# Reshaping a minibinder against a tail assembly chaperone

The binder covers a largely helical surface of a tail assembly chaperone. At one end, leucine, valine and alanine side chains form a nonpolar patch bordered by glutamates. Glutamines and arginines occupy the middle, and beyond them runs a helix with exposed alanines and a valine.

Target sequence: MLSSETNTLAEALDSLDAQIESLEELLVEYDDDTEEAQAVRDQQNRLEYLKRGVEWQADEWGGEAAVEVGALTAGEEAMMHREIPDDAGQKERRLWYVAAATEAAPYVADGLSETFANVADLHPAFVEWVEARSNALGVAGNRSSTSSTVSEPSETSTPTPDSTT

Starting binder, 66 residues: NDYYDDYEEELEEALQQVQNLLDSENPDLDDVEAAIEDVEERFEGFAADDPDYKNMKPFIRAIRKR

All structures and effects described here are computed, and none has been confirmed by experiment. Each design makes substitutions in the parent sequence, meaning the best binder so far, and is compared with it.

## Design 1

The first substitution is A to F at position 62, in the binder's fourth helix, where alanine rests against target Y30 and E36. The design ranks far lower. No reliable pose emerges, perhaps because the ring needs more room than this site offers.

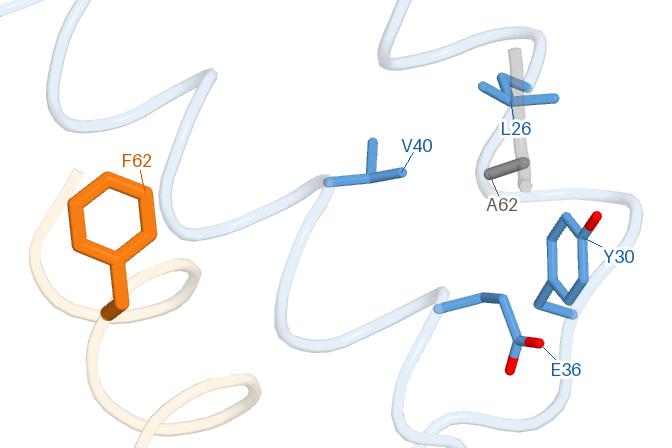
A to F at position 62, placed on the parent's pose, with the old side chain gray, the new one orange, and target L26, Y30, E36 and V40 blue. The close-ups each come from a single predicted structure, whose polar contacts are dashed; some don't hold up in repeat predictions, and the text doesn't count them.

## Design 2

Binder Q19, in the first helix, hydrogen-bonds to target Q43. Changing Q to L at position 19 is predicted to impair binding severely. The binder's placement becomes uncertain; leucine cannot hydrogen-bond through its side chain and may leave the target amide unpartnered.

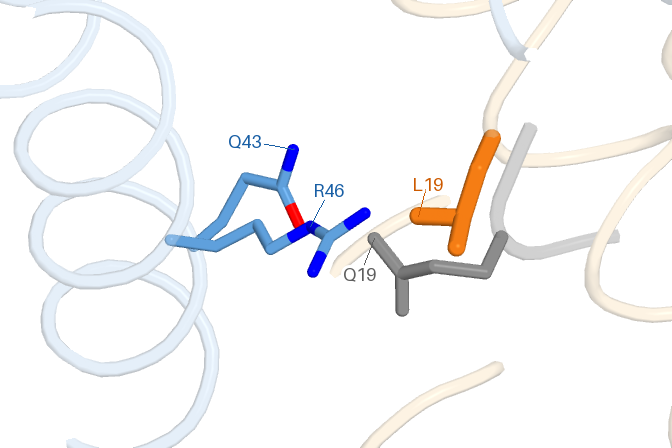
Q to L at position 19, placed on the parent's pose, beside target Q43 and R46.

## Design 3

This design combines E to Q at position 13, F to H at position 59 and R to L at position 66. Binder E13 forms a salt bridge with target R93, F59 packs against target L23, A39, V40 and Q43, and R66 hydrogen-bonds to target S22 and lies against L26.

The modelled interface deteriorates sharply, with no dependable pose. A charge pair, nonpolar packing and hydrogen bonds are all disturbed, so no single substitution can be blamed.

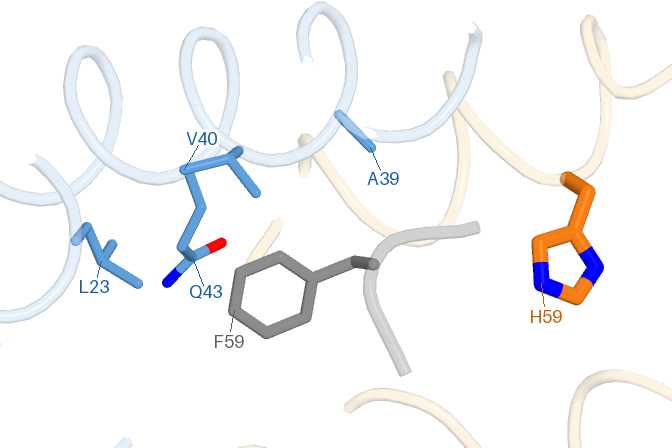
F to H at position 59, placed on the parent's pose, among target L23, A39, V40 and Q43.

## Design 4

Next comes Q to W at position 19, replacing the partner of target Q43. The design is predicted to bind far worse and cannot be placed with confidence. Together with the leucine result, this suggests a need for glutamine's slender shape and amide group.

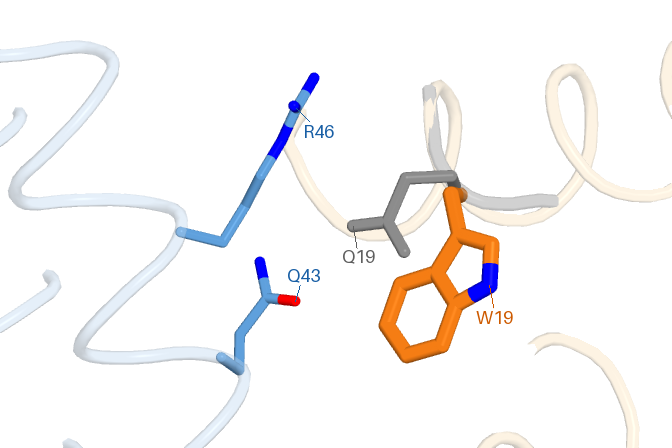
Q to W at position 19, placed on the parent's pose, near target Q43 and R46.

## Design 5

Binder R61, in the fourth helix, forms salt bridges with target E35 and E36. Substituting R to I at position 61 is expected to reduce affinity greatly. No convincing pose remains, plausibly because this acidic edge loses its countercharge.

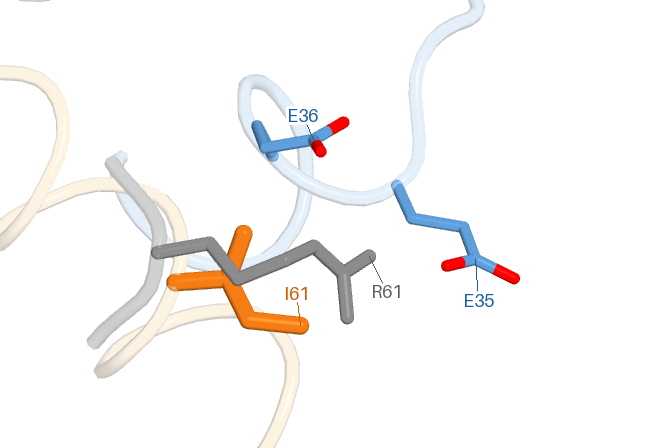
R to I at position 61, placed on the parent's pose, facing target E35 and E36.

## Design 6

One helical turn earlier, P to T at position 58 replaces a proline lying against target E35 and E36. The modelled interface improves, and this becomes the parent sequence.

Threonine keeps both contacts and adds target A39, although binder R61 gives up its bridge to target E35. The extra packing may help, as may restoring the backbone NH that proline lacks.

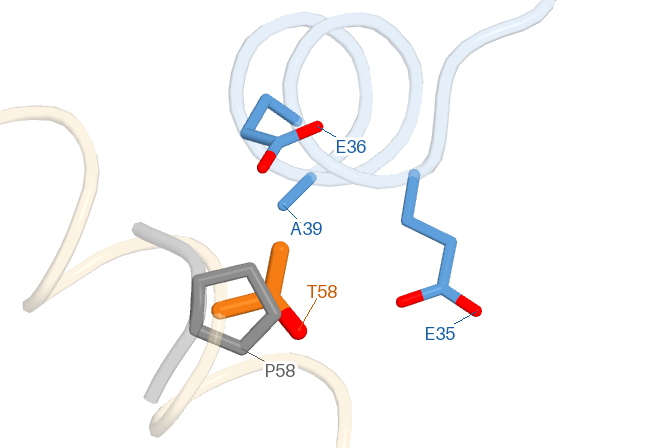
P to T at position 58, with target E35, E36 and A39.

## Design 7

The substitutions are L to H at position 21, D to R at position 31 and K to I at position 65. Binder L21 packs against target A136 and V139, D31 in the second helix pairs with target R143, and K65 grazes target Y30. The design ranks lower.

The binder shifts. Its H21 only brushes target N135 and A136, R31 lies against target V139, and I65 remains marginal. Binder A62 gains a backbone hydrogen bond to target Y30, but S24 and R66 lose their hydrogen bonds. Weaker nonpolar packing and the charge reversal could both contribute.

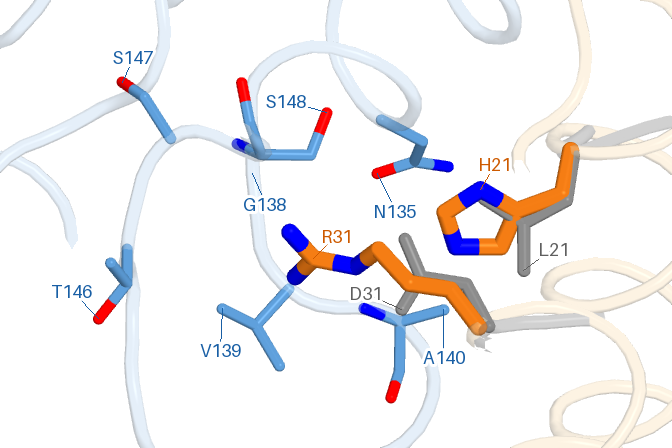
L to H at position 21 and D to R at position 31, with target residues including N135, V139 and A140.

## Design 8

Binder Q16 makes only glancing contact with target R46, Q90 and R94 in the parent sequence. Shortening it, Q to N at position 16, is expected to enhance affinity, and the substitution is carried forward.

Asparagine packs against target Q90 and hydrogen-bonds to R94 and E131. The shorter side chain apparently positions its amide better between these oppositely charged partners.

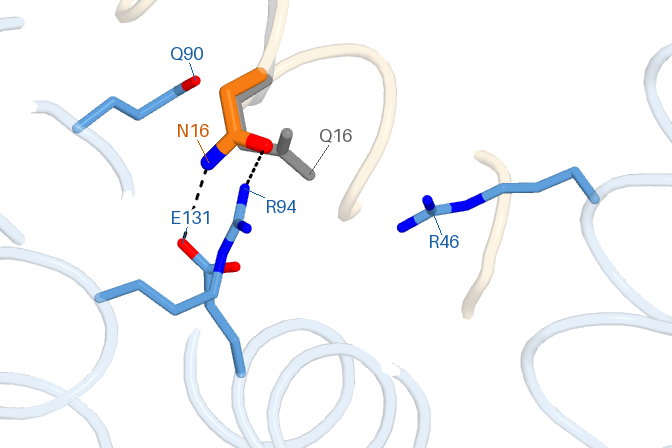
Q to N at position 16, among target R46, Q90, R94 and E131.

## Design 9

E to D at position 25 alters a binder loop residue that touches target S15 and forms a salt bridge with R133. Predicted binding is essentially unchanged, so the parent sequence stays.

Aspartate hydrogen-bonds to target S15, while the salt bridge and the backbone bonds from binder D23 and S24 to target Q19 disappear. These contacts seem dispensable or compensated.

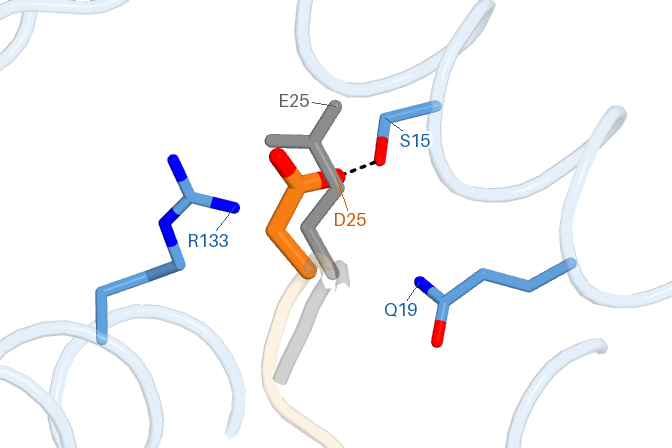
E to D at position 25, with target S15, Q19 and R133.

## Design 10

With E to S at position 13, the first helix exchanges a glutamate paired with target R93. The design ranks about level with the parent sequence. Serine merely skims target Q90, and binder E9 also loses its bridge to R93, suggesting that these charge pairs add little.

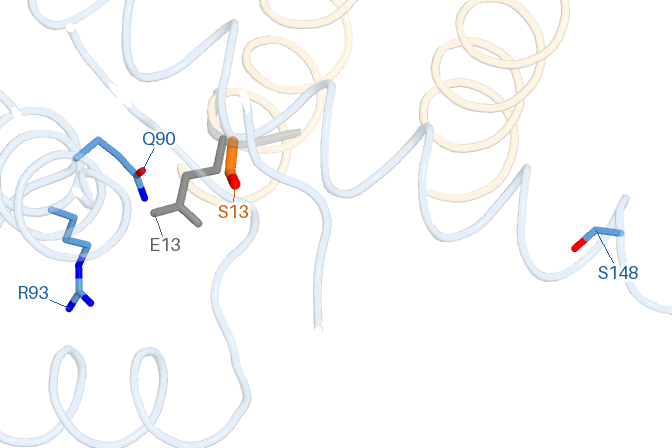
E to S at position 13, near target Q90, R93 and S148.

## Design 11

The same partner of target R93 now undergoes E to I at position 13. The modelled interface is neither better nor worse. Isoleucine lightly touches target Q90 and R93, and the bridge from binder E9 again vanishes. The position appears tolerant of quite different chemistries.

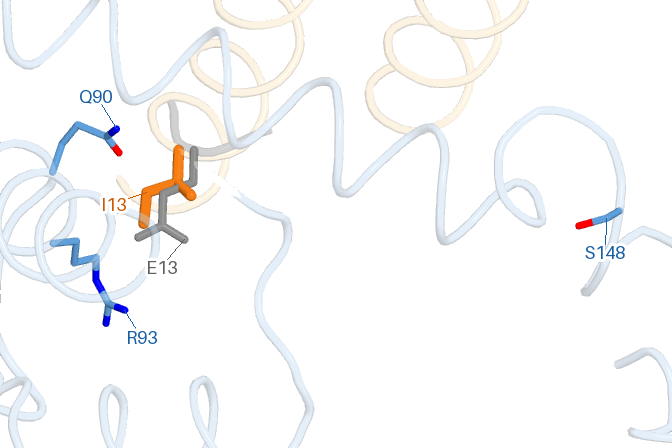
E to I at position 13, near target Q90, R93 and S148.

## Design 12

Here N to S at position 20 accompanies L to F at position 22 and A to V at position 62. Binder N20 hydrogen-bonds to target E131 and packs against it, A132 and N135. The L22 backbone bonds to target Q43, and A62 meets target Y30 and E36. The design is predicted to bind much worse.

Binder S20 loses target E131, F22 only brushes target Q19 and Q43, and V62 adds target L26. Binder N16 also loses its hydrogen bonds, and E9 its salt bridge. Disruption of the polar network is a plausible cause, though crowding at position 62 cannot be excluded.

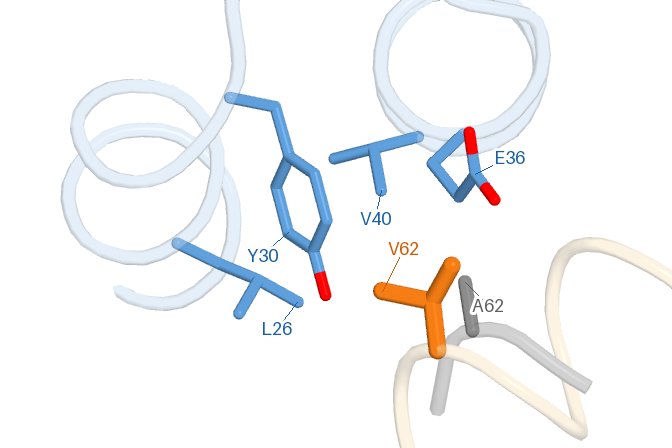
A to V at position 62, with target L26, Y30, E36 and V40.

## Design 13

The first helix receives E to D at position 13, N to T at position 16 and Q to I at position 17. The original residues engage target R93; Q90, R94 and E131; and N135, respectively. Expected affinity hardly moves, and the parent sequence is retained.

Binder D13 keeps the salt bridge, both D13 and T16 hydrogen-bond to target Q90, and I17 grazes target N135. The new bonds may offset those lost.

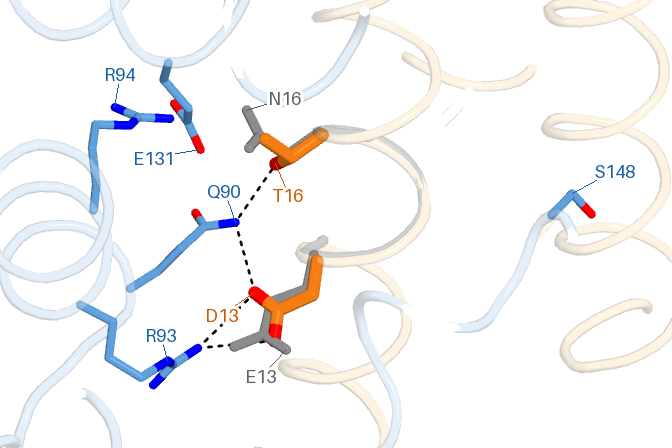
E to D at position 13 and N to T at position 16, with target residues including Q90, R93, R94 and E131.

## Design 14

Q to R at position 17 replaces a glutamine hydrogen-bonded to target N135. The design ranks about the same. Arginine makes only slight contact with that residue, so the original bond probably contributes little.

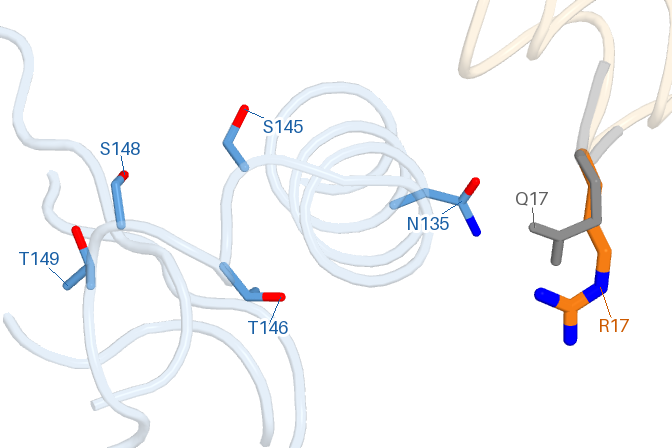
Q to R at position 17, with target residues including N135, S145 and T146.

## Design 15

F to Y at position 59 adds a hydroxyl to the ring nestled against target L23, A39, V40 and Q43. No appreciable change in binding is predicted. Tyrosine preserves this packing, presumably the important feature, although binder E25 loses its bridge to target R133.

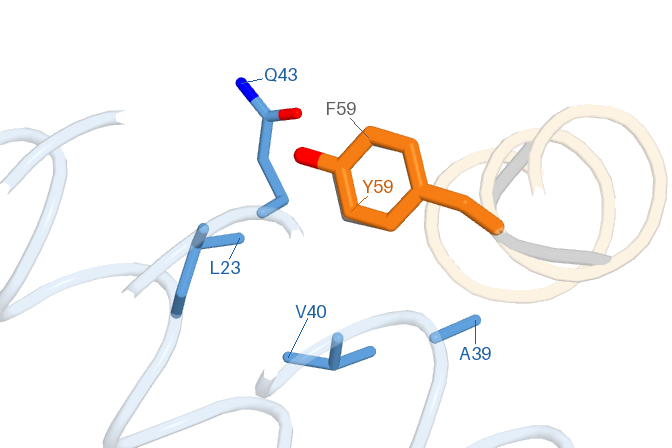
F to Y at position 59, against target L23, A39, V40 and Q43.

## Design 16

The substitutions are E to Y at position 12, Q to Y at position 19 and D to Y at position 23. Binder E12 contacts target Q90, while Q19 and D23 both hydrogen-bond to target Q43 and pack against R46. Binder D23 also forms a salt bridge with that arginine, touches target L50 and makes a backbone bond to target Q19.

The modelled interface deteriorates drastically, leaving no trustworthy pose. This fits the earlier sensitivity of position 19, but the individual effects cannot be separated.

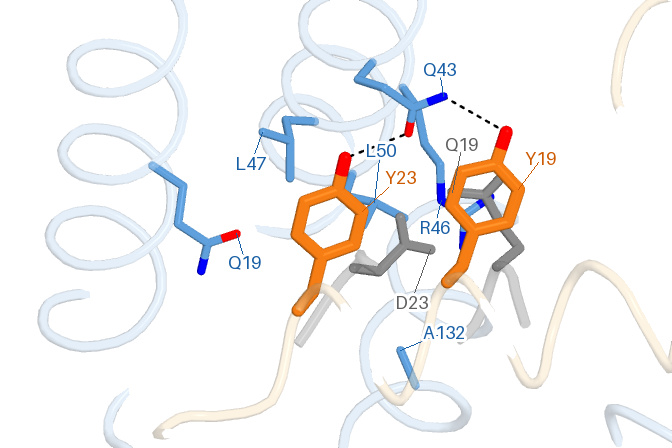
Q to Y at position 19 and D to Y at position 23, with target residues including Q43, R46, L47 and L50.

## Design 17

F to S at position 59 puts a small polar group where the ring contacts target L23, A39, V40 and Q43. The design ranks far lower.

Serine reaches only target A39. Binder I63 now meets target L23, and E9 loses its salt bridge. Since tyrosine is tolerated, the likely problem is lost ring packing rather than the hydroxyl.

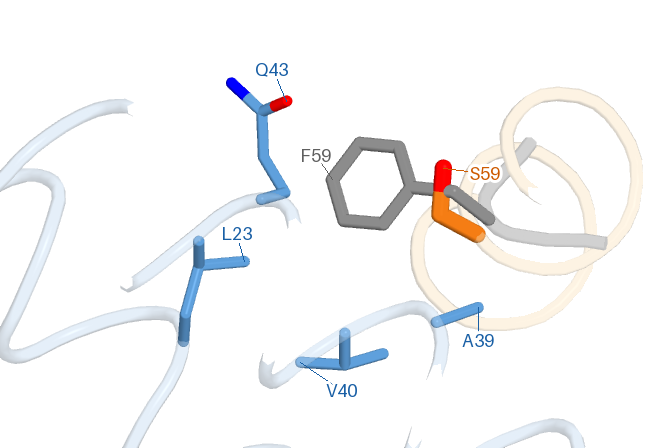
F to S at position 59, beside target L23, A39, V40 and Q43.

## Design 18

This design joins Q to I at position 17, S to Q at position 24 and E to P at position 44. Binder Q17 hydrogen-bonds to target N135, the backbone of loop residue S24 bonds to target Q19, and E44 in the third helix has no persistent target contact. The combination is predicted to improve binding and becomes the parent sequence.

Binder Q24 hydrogen-bonds to target R133 and the A132 backbone and packs against A136. Binder I17 rests on target N135, while P44 makes no lasting contact. Binder N20 gains a hydrogen bond to target N135 and E25 packs against target Q19, but N16 loses target Q90 and R94, and N20 its packing against target E131. Glutamine's longer reach is an attractive explanation, though it is never tested alone.

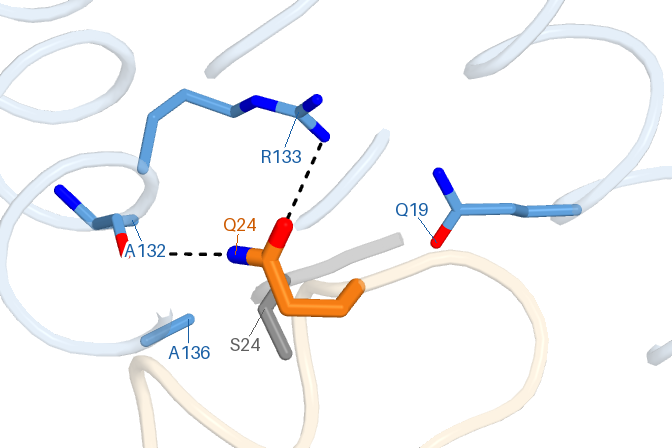
S to Q at position 24, with target Q19, A132, R133 and A136.

## What the predictions favor

Design 18 is the best overall, carrying N16, I17, Q24, P44 and T58. It has a confidently modelled interface and is predicted to bind far better than the starting binder.

Final binder: NDYYDDYEEELEEALNIVQNLLDQENPDLDDVEAAIEDVEERFPGFAADDPDYKNMKTFIRAIRKR

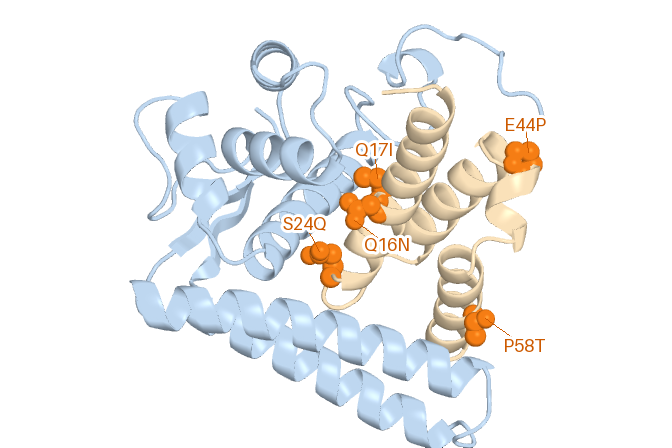
The final complex, with the target pale blue, the binder pale orange and side chains that differ from the start as orange spheres.

The predictions favor an aromatic ring, F or Y, at binder position 59 over target L23, A39 and V40, glutamine at 19 facing target Q43, and arginine at 61 beside target E36. They prefer threonine to proline at 58, asparagine to glutamine at 16, and alanine to phenylalanine at 62.

Support for binder L21, D23, Q24 and D31 comes only from combined substitutions, but their chemistry fits: leucine covers a nonpolar patch, the aspartates meet target R46 and R143, and glutamine reaches the helix carrying target R133. Binder positions 13 and 17 appear permissive, and 25 accepts either acid.

The changes to avoid, on these predictions, are hydrophobic or aromatic replacements at binder position 19, a bulky ring at 62, loss of the positive charge at 61, and a small polar residue at 59.